Mutations in a nanobody designed against a SnoaL-like domain-containing protein

Target, the SnoaL-like domain-containing protein: MSLYAKIKAAEDSRDVDAYLACLHDDFVFVRHQSGTEVTKAEWAPTVTAMMESSALEISKQRCLYENDDIMIEHQFMKFADGTSEAVLVVNHIKDGKIIRVETGATPIK

Starting nanobody, numbered sequentially like the target: QVQLQESGGGLVQAGGSLRLSCAASGSSSSSPAEGWYRQAPGKQREFVAISFGDFIRRAGSVKGRFTISRDNAKNTVYLQMNSLEPEDTAVYYCNVFKRNDLYWGQGTQVTVSA

Here is the predicted structure of the unmutated complex.
Amino acid sequence: MSLYAKIKAAEDSRDVDAYLACLHDDFVFVRHQSGTEVTKAEWAPTVTAMMESSALEISKQRCLYENDDIMIEHQFMKFADGTSEAVLVVNHIKDGKIIRVETGATPIK
Amino acid sequence: QVQLQESGGGLVQAGGSLRLSCAASGSSSSSPAEGWYRQAPGKQREFVAISFGDFIRRAGSVKGRFTISRDNAKNTVYLQMNSLEPEDTAVYYCNVFKRNDLYWGQGTQVTVSA
Repeated sequence: MSLYAKIKAAEDSRDVDAYLACLHDDFVFVRHQSGTEVTKAEWAPTVTAMMESSALEISKQRCLYENDDIMIEHQFMKFADGTSEAVLVVNHIKDGKIIRVETGATPIK
Repeated sequence: QVQLQESGGGLVQAGGSLRLSCAASGSSSSSPAEGWYRQAPGKQREFVAISFGDFIRRAGSVKGRFTISRDNAKNTVYLQMNSLEPEDTAVYYCNVFKRNDLYWGQGTQVTVSA
């Protein structure tokens, strides 16, 4: 099963443990505004809250490219506050797990 | 850009209470998720509480003592801390998740004396 397929299955079933298992122990989420990195331990509570909530909706998810080193996906996300975004996600892969994530998000009015 | 400013920290005796505030600026809309973390000297930053809409999760060590809440009119997130203990001493940071990015405040010091 591809890493994209594992991530999609975890998100579709709201299985936080399966999602976190796809993240490398040294995982970082890149902060574009500050240029700093958020660790797996710092990211996990946010994604847990979002995935366990029925208010988060992910739609039109696509894998744009995937090989052993990188997986790129595009999706629409609707959040509990009613806001929506088109999100491009670049996942860098090491040892079959996501080690670094960079995102771009366009607000949808 | 989202900018966050924490306030409400200070020195308090064990058993006391404090209410921390996190005011967001640079955005007029609400944030999908807001949280509080803390960092004691020589330790890694650790999770305290988070909200996503009406969903709330708290670290086990603060369950029953800390409550996260939001005033949407003021675009402000609060952390009510009751029954404070010396091990709660730390710099407390708020964060928000917005535009698929995490934003952190500068931190506010909470010191709990025996």

All structures and binding outcomes described here were computed, and none was measured.

The first mutant was F55Y+R99G. In CDR2, F55 lay against target A49, E52 and S53, while R99 in CDR3 touched target P107 and made a backbone hydrogen bond to E85. In the presence of both mutations, predicted binding was enhanced, and this became the running best. Y55 added a hydrogen bond to target E52, which lost its salt bridge to binder R57, and G99 kept the backbone bond. The new hydroxyl may have helped, but neither mutation was tested alone.

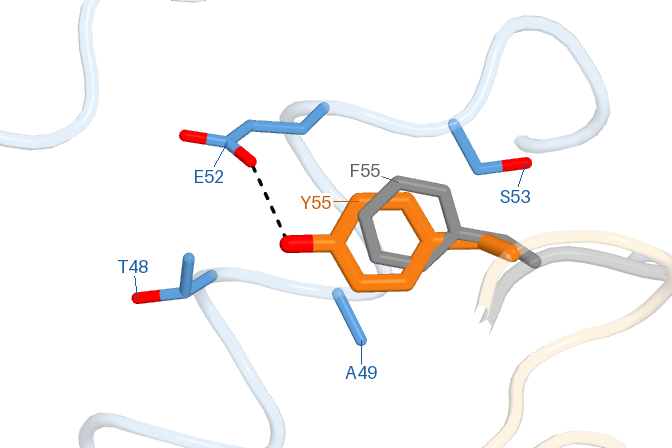
F55Y beside target A49, E52 and S53, with the old side chain gray, the new one orange and target residues blue. These views use one predicted model apiece and draw its polar contacts as dashes; a bond that most other predictions lack is treated as absent in the text.

L102F changed a CDR3 leucine that touched target V38. The model suggested that it improved recognition of the target, and it was carried forward. F102 reached target F29, W43 and T46 as well as V38, so the ring probably filled a largely hydrophobic site better than leucine had.

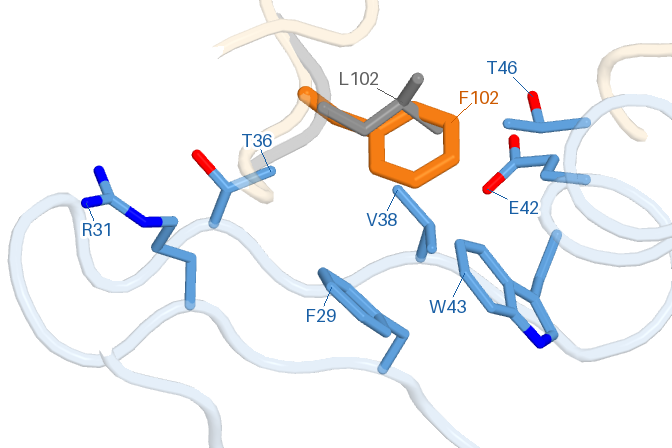
L102F with target F29, V38, W43 and T46.

Next came I50G+N100I. I50 in CDR2 rested on target helix residues T46 and A49, and N100 in CDR3 touched target V87 and hydrogen-bonded to E85 and T103. With this pair, the binder was predicted to bind far less tightly, and the running best stood. I100 gained contacts, including target M77, F79 and A105, but lost the hydrogen bonds. G50 had no lasting contact, and binder F52 slipped off target M50, S53 and A55. Lost helix packing or lost polar bonds could each explain the drop.

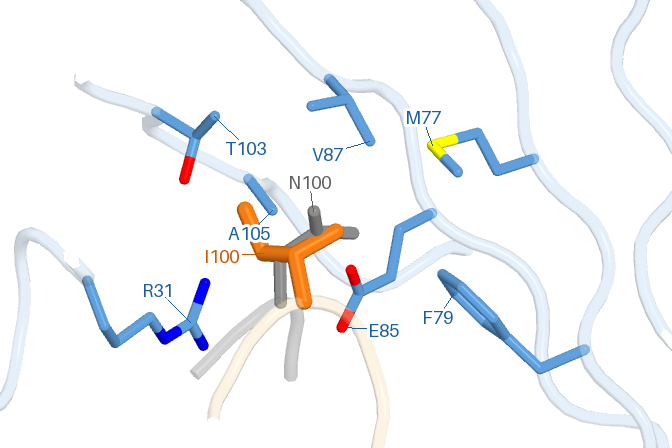
N100I with target M77, F79, E85, V87, T103 and A105.

A33V+I50L altered A33 in CDR1, which only grazed target T46, and I50, which met T46 and A49. In their presence, modelled binding was enhanced, giving a new running best. V33 sat against target T46 and M50, while L50 met P45 and A49. Valine plausibly filled space that alanine had left, though its share of the gain was not isolated.

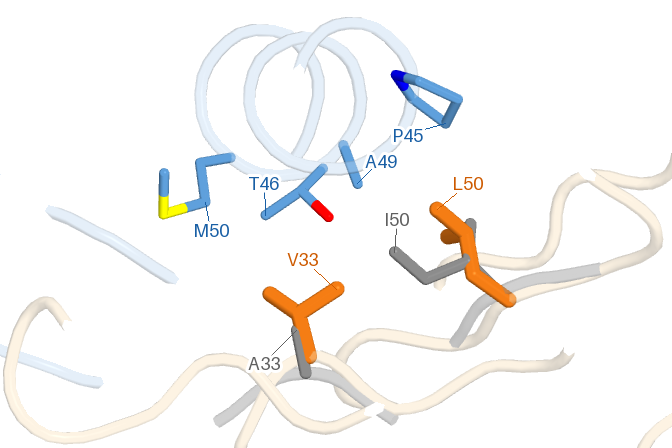
A33V and I50L with target P45, T46, A49 and M50.

F97Y+D101Y changed two CDR3 residues. F97 nestled among target F29, W43, T46 and M50, and D101 touched target R31 and H32 and hydrogen-bonded to the backbone of H32 and Q33. The model suggested that the pair hindered recognition, and it was dropped. Y97 kept the same neighbors, but Y101 retained only R31. Losing the loop hydrogen bonds was a likely cost, and a hydroxyl in the greasy site around position 97 may have been another.

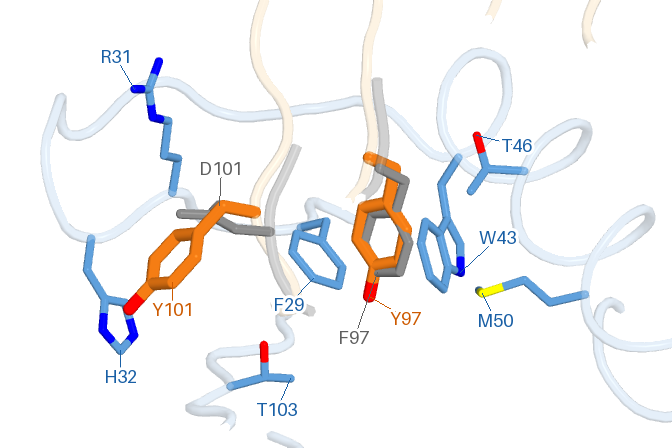
F97Y and D101Y with target F29, R31, H32, W43, T46 and M50.

In R57G+F102Y, the CDR2 arginine had touched target T48, and F102 had lain among target F29, R31, V38, W43 and T46. With these mutations, the binder was predicted to bind about as tightly, so the running best was unchanged. G57 made no stable contact, while Y102 kept the ring contacts and added a hydrogen bond to T46. Either both mutations mattered little or their effects cancelled.

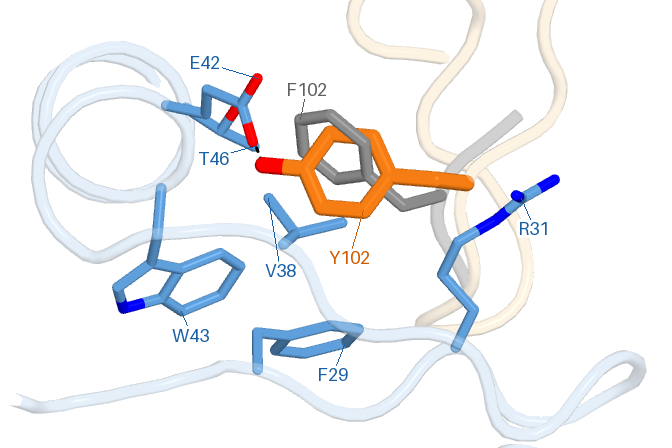
F102Y with target F29, R31, V38, W43 and T46.

F52Y+F97Y added a hydroxyl to two rings. F52 in CDR2 spanned target A49, M50, S53, A55, L56 and F79, and F97 sat by target F29, W43, T46 and M50. In the presence of the tyrosines, predicted binding was diminished, and neither was kept. Y52 traded A55 for A80 and hydrogen-bonded to the target backbone at L56 and A80, while Y97's contacts were unchanged. The contacts did not explain the loss, though both F97Y mutants fared worse, which cast suspicion on that hydroxyl.

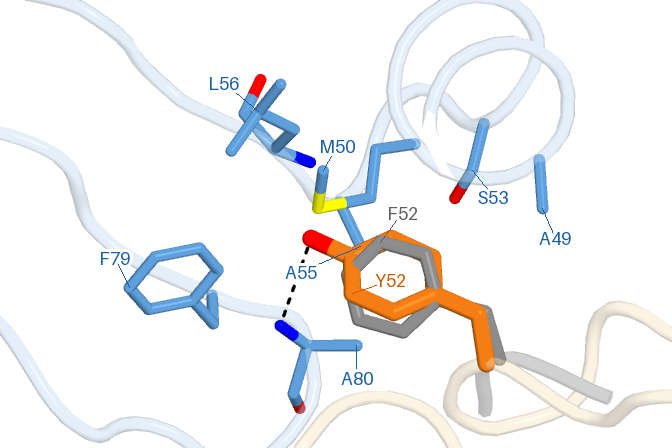
F52Y with target M50, A55, L56, F79 and A80.

P32N+L50I replaced a CDR1 proline that had no persistent target contact and reverted L50, which touched target P45 and A49. The model suggested enhanced recognition, and this became the running best. I50 covered target T46 as well as P45 and A49. N32 stayed off the target, but binder S31 now reached target F79. Fuller helix coverage or a more flexible CDR1 could have been responsible.

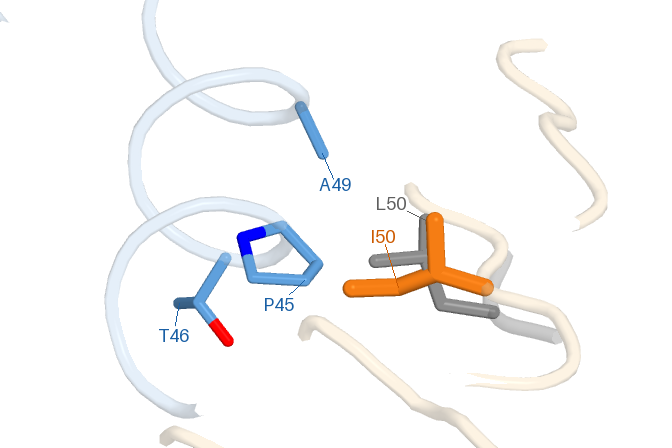
L50I with target P45, T46 and A49.

F52I removed the ring that stretched from target A49 and M50 to L56 and F79. With it, the binder was expected to bind less tightly, and F52 was retained. I52 touched only target A49 and A55. This lone mutation suggested that the site needed the reach of a ring, beyond simple hydrophobicity.

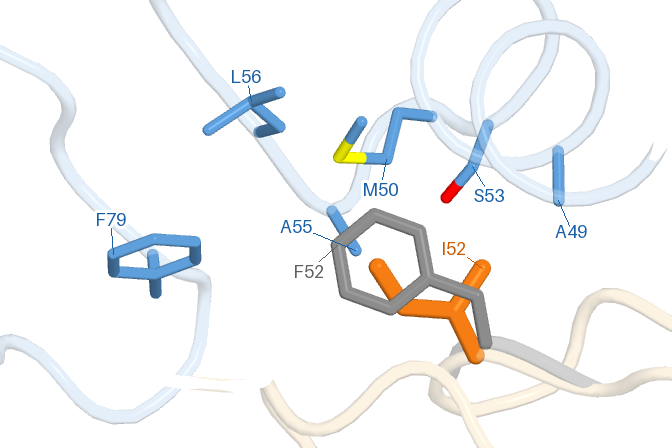
F52I with target A49, M50, A55, L56 and F79.

Y103V changed a CDR3 tyrosine that hydrogen-bonded to target Q33. In its presence, computed binding was diminished, and the running best stood. V103 merely brushed target R31, and binder Q1 also lost its bond to Q33. A short, nonpolar side chain was probably unable to hold this polar loop.

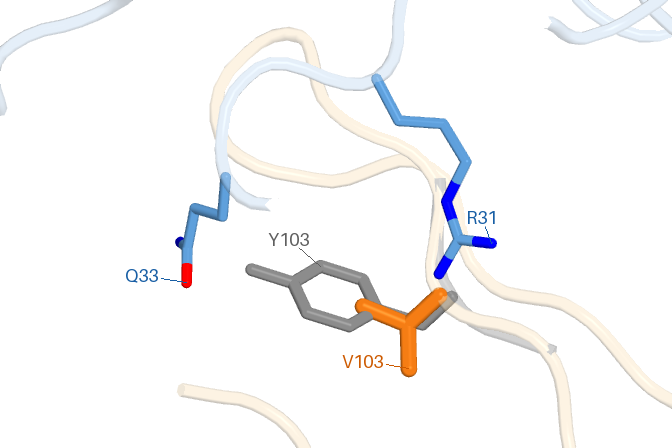
Y103V with target R31 and Q33.

S31K+F97L altered S31 in CDR1, which touched target F79, and F97, which met target F29, W43, T46 and M50. The model suggested that the pair greatly hindered recognition, and it was discarded. K31 lay against target A80 and D81 instead, and L97 kept only T46 and M50. Losing the aromatic partners F29 and W43 was a plausible cause, although the lysine may have contributed.

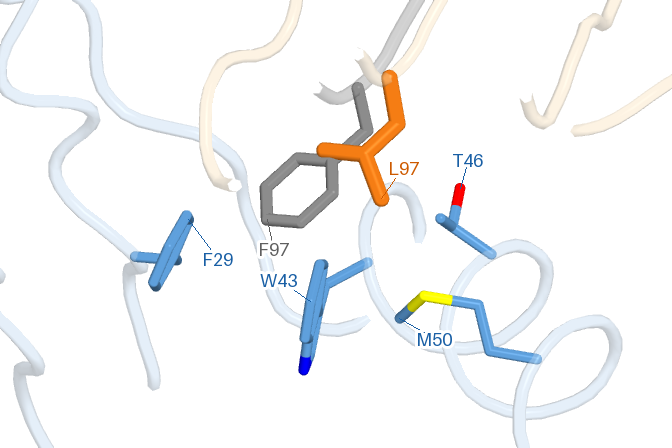
F97L with target F29, W43, T46 and M50.

F52L+F97L put leucine in place of both phenylalanines, which flanked target M50 and extended to F79 and W43, respectively. With these mutations, the binder was predicted to bind much less tightly, and both rings stayed. L52 touched only target A55, and L97 again missed F29 and W43. Leucine seemed too small for these sites.

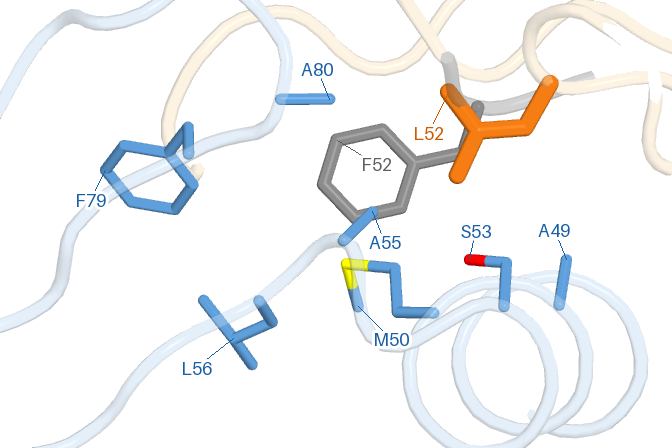
F52L with target A49, M50, A55, L56 and F79.

V33T+I50F changed V33, which rested on target T46 and M50, and I50, which covered target P45, T46 and A49. In their presence, modelled binding was sharply diminished, and the running best held. T33 made only glancing contact, F50 lost A49, and binder Y37 came off target P45. Threonine may have been too polar, or phenylalanine too bulky, for this helix face.

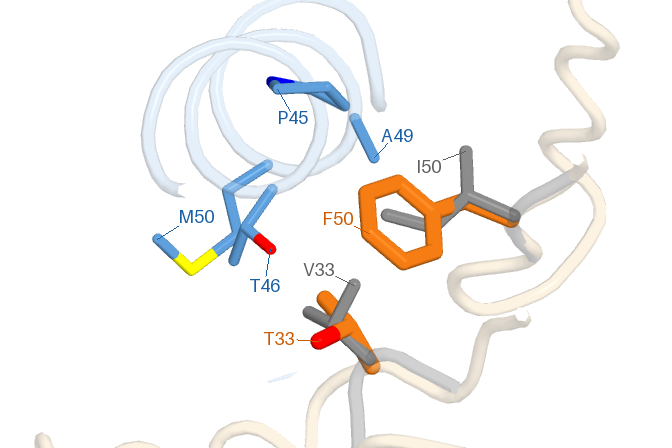
V33T and I50F with target P45, T46, A49 and M50.

F102S replaced the ring lying among target F29, R31, V38, W43 and T46. The model suggested that it severely hindered recognition, and it was dropped. S102 kept only the backbone hydrogen bond to R31, and binder framework residues Y37 and R45 lost contacts with target E42. Together with L102F, this pointed to the ring as an anchor.

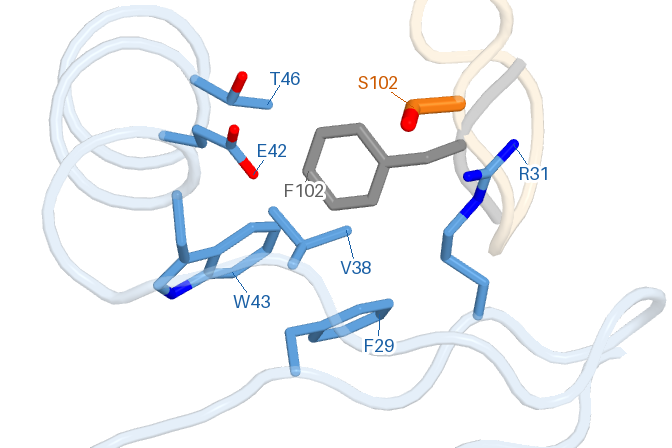
F102S with target F29, R31, V38, E42, W43 and T46.

V33T+D101P altered V33, on target T46 and M50, and D101, which hydrogen-bonded to the target backbone at H32 and Q33. With this pair, the binder was predicted to bind far less tightly, and neither mutation was kept. T33 lost M50, P101 hardly reached target R31, and binder F102 lost target F29. Proline could not replace the hydrogen bonds and may have distorted CDR3, but V33T had also been part of another large drop.

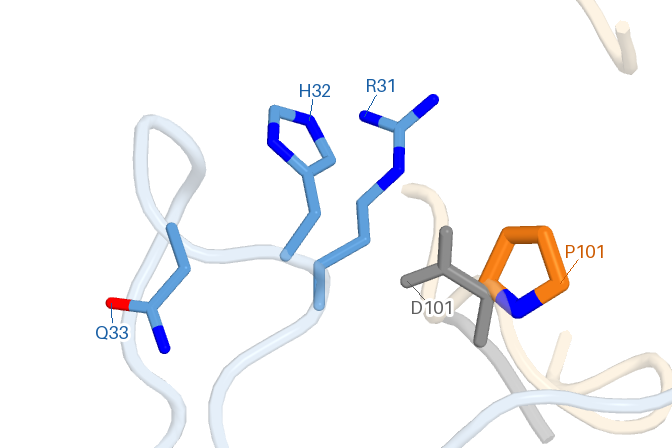
D101P with target R31, H32 and Q33.

S29V+V33P changed two CDR1 residues: S29, hydrogen-bonded to target D81, and V33, against target T46 and M50. In their presence, predicted binding was diminished, and the running best stood. V29 lost steady contact, though binder S31 took up a bond to D81. P33 kept only M50, and binder I50 lost target P45, so poorer helix packing was a plausible cause.

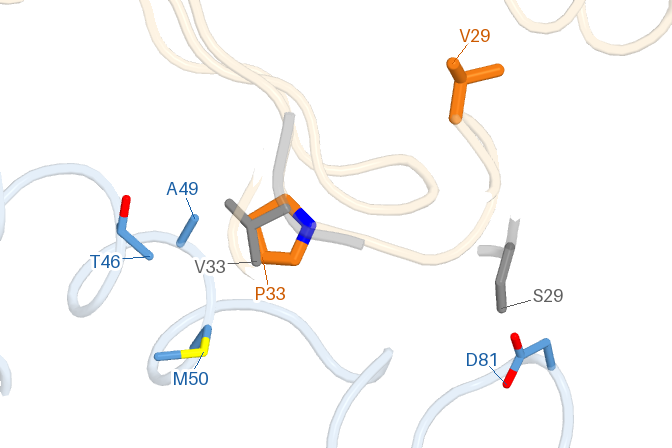
S29V and V33P with target T46, M50 and D81.

The best design overall was the one reached with P32N+L50I. It differed from the start by P32N+A33V+F55Y+R99G+L102F and was predicted to bind far better, with a confidently modelled interface.

Final nanobody: QVQLQESGGGLVQAGGSLRLSCAASGSSSSSNVEGWYRQAPGKQREFVAISFGDYIRRAGSVKGRFTISRDNAKNTVYLQMNSLEPEDTAVYYCNVFKGNDFYWGQGTQVTVSA

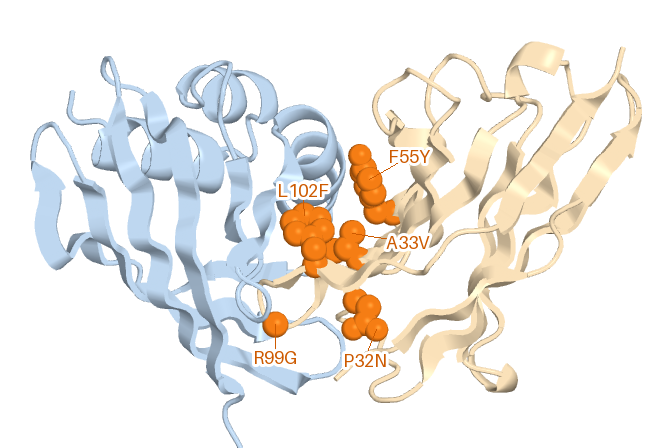
The final complex, with the target pale blue, the binder pale orange and side chains that differ from the start as orange spheres.

The predictions favored aromatic rings at three binder positions: 102 against target F29, V38 and W43, 52 against target M50, L56 and F79, and 97 against target F29, W43 and M50. Phenylalanine suited all three, and tyrosine seemed tolerable at 102. The evidence was firmest at 52 and 102, where single mutations were tested. Along the target helix from P45 to M50, the predictions favored moderate aliphatic side chains, with valine at binder 33 and isoleucine, or perhaps leucine, at 50.

Around this core, the favored design had hydrogen-bonding residues: binder D101 and Y103 for the target H32 and Q33 loop, N100 for target T103, and Y55 for target E52. The changes to avoid were smaller side chains in place of the three rings and valine at 103. On the weaker evidence of paired mutations, the predictions also disfavored tyrosine at 97, threonine or proline at 33, glycine or phenylalanine at 50, and loss of D101.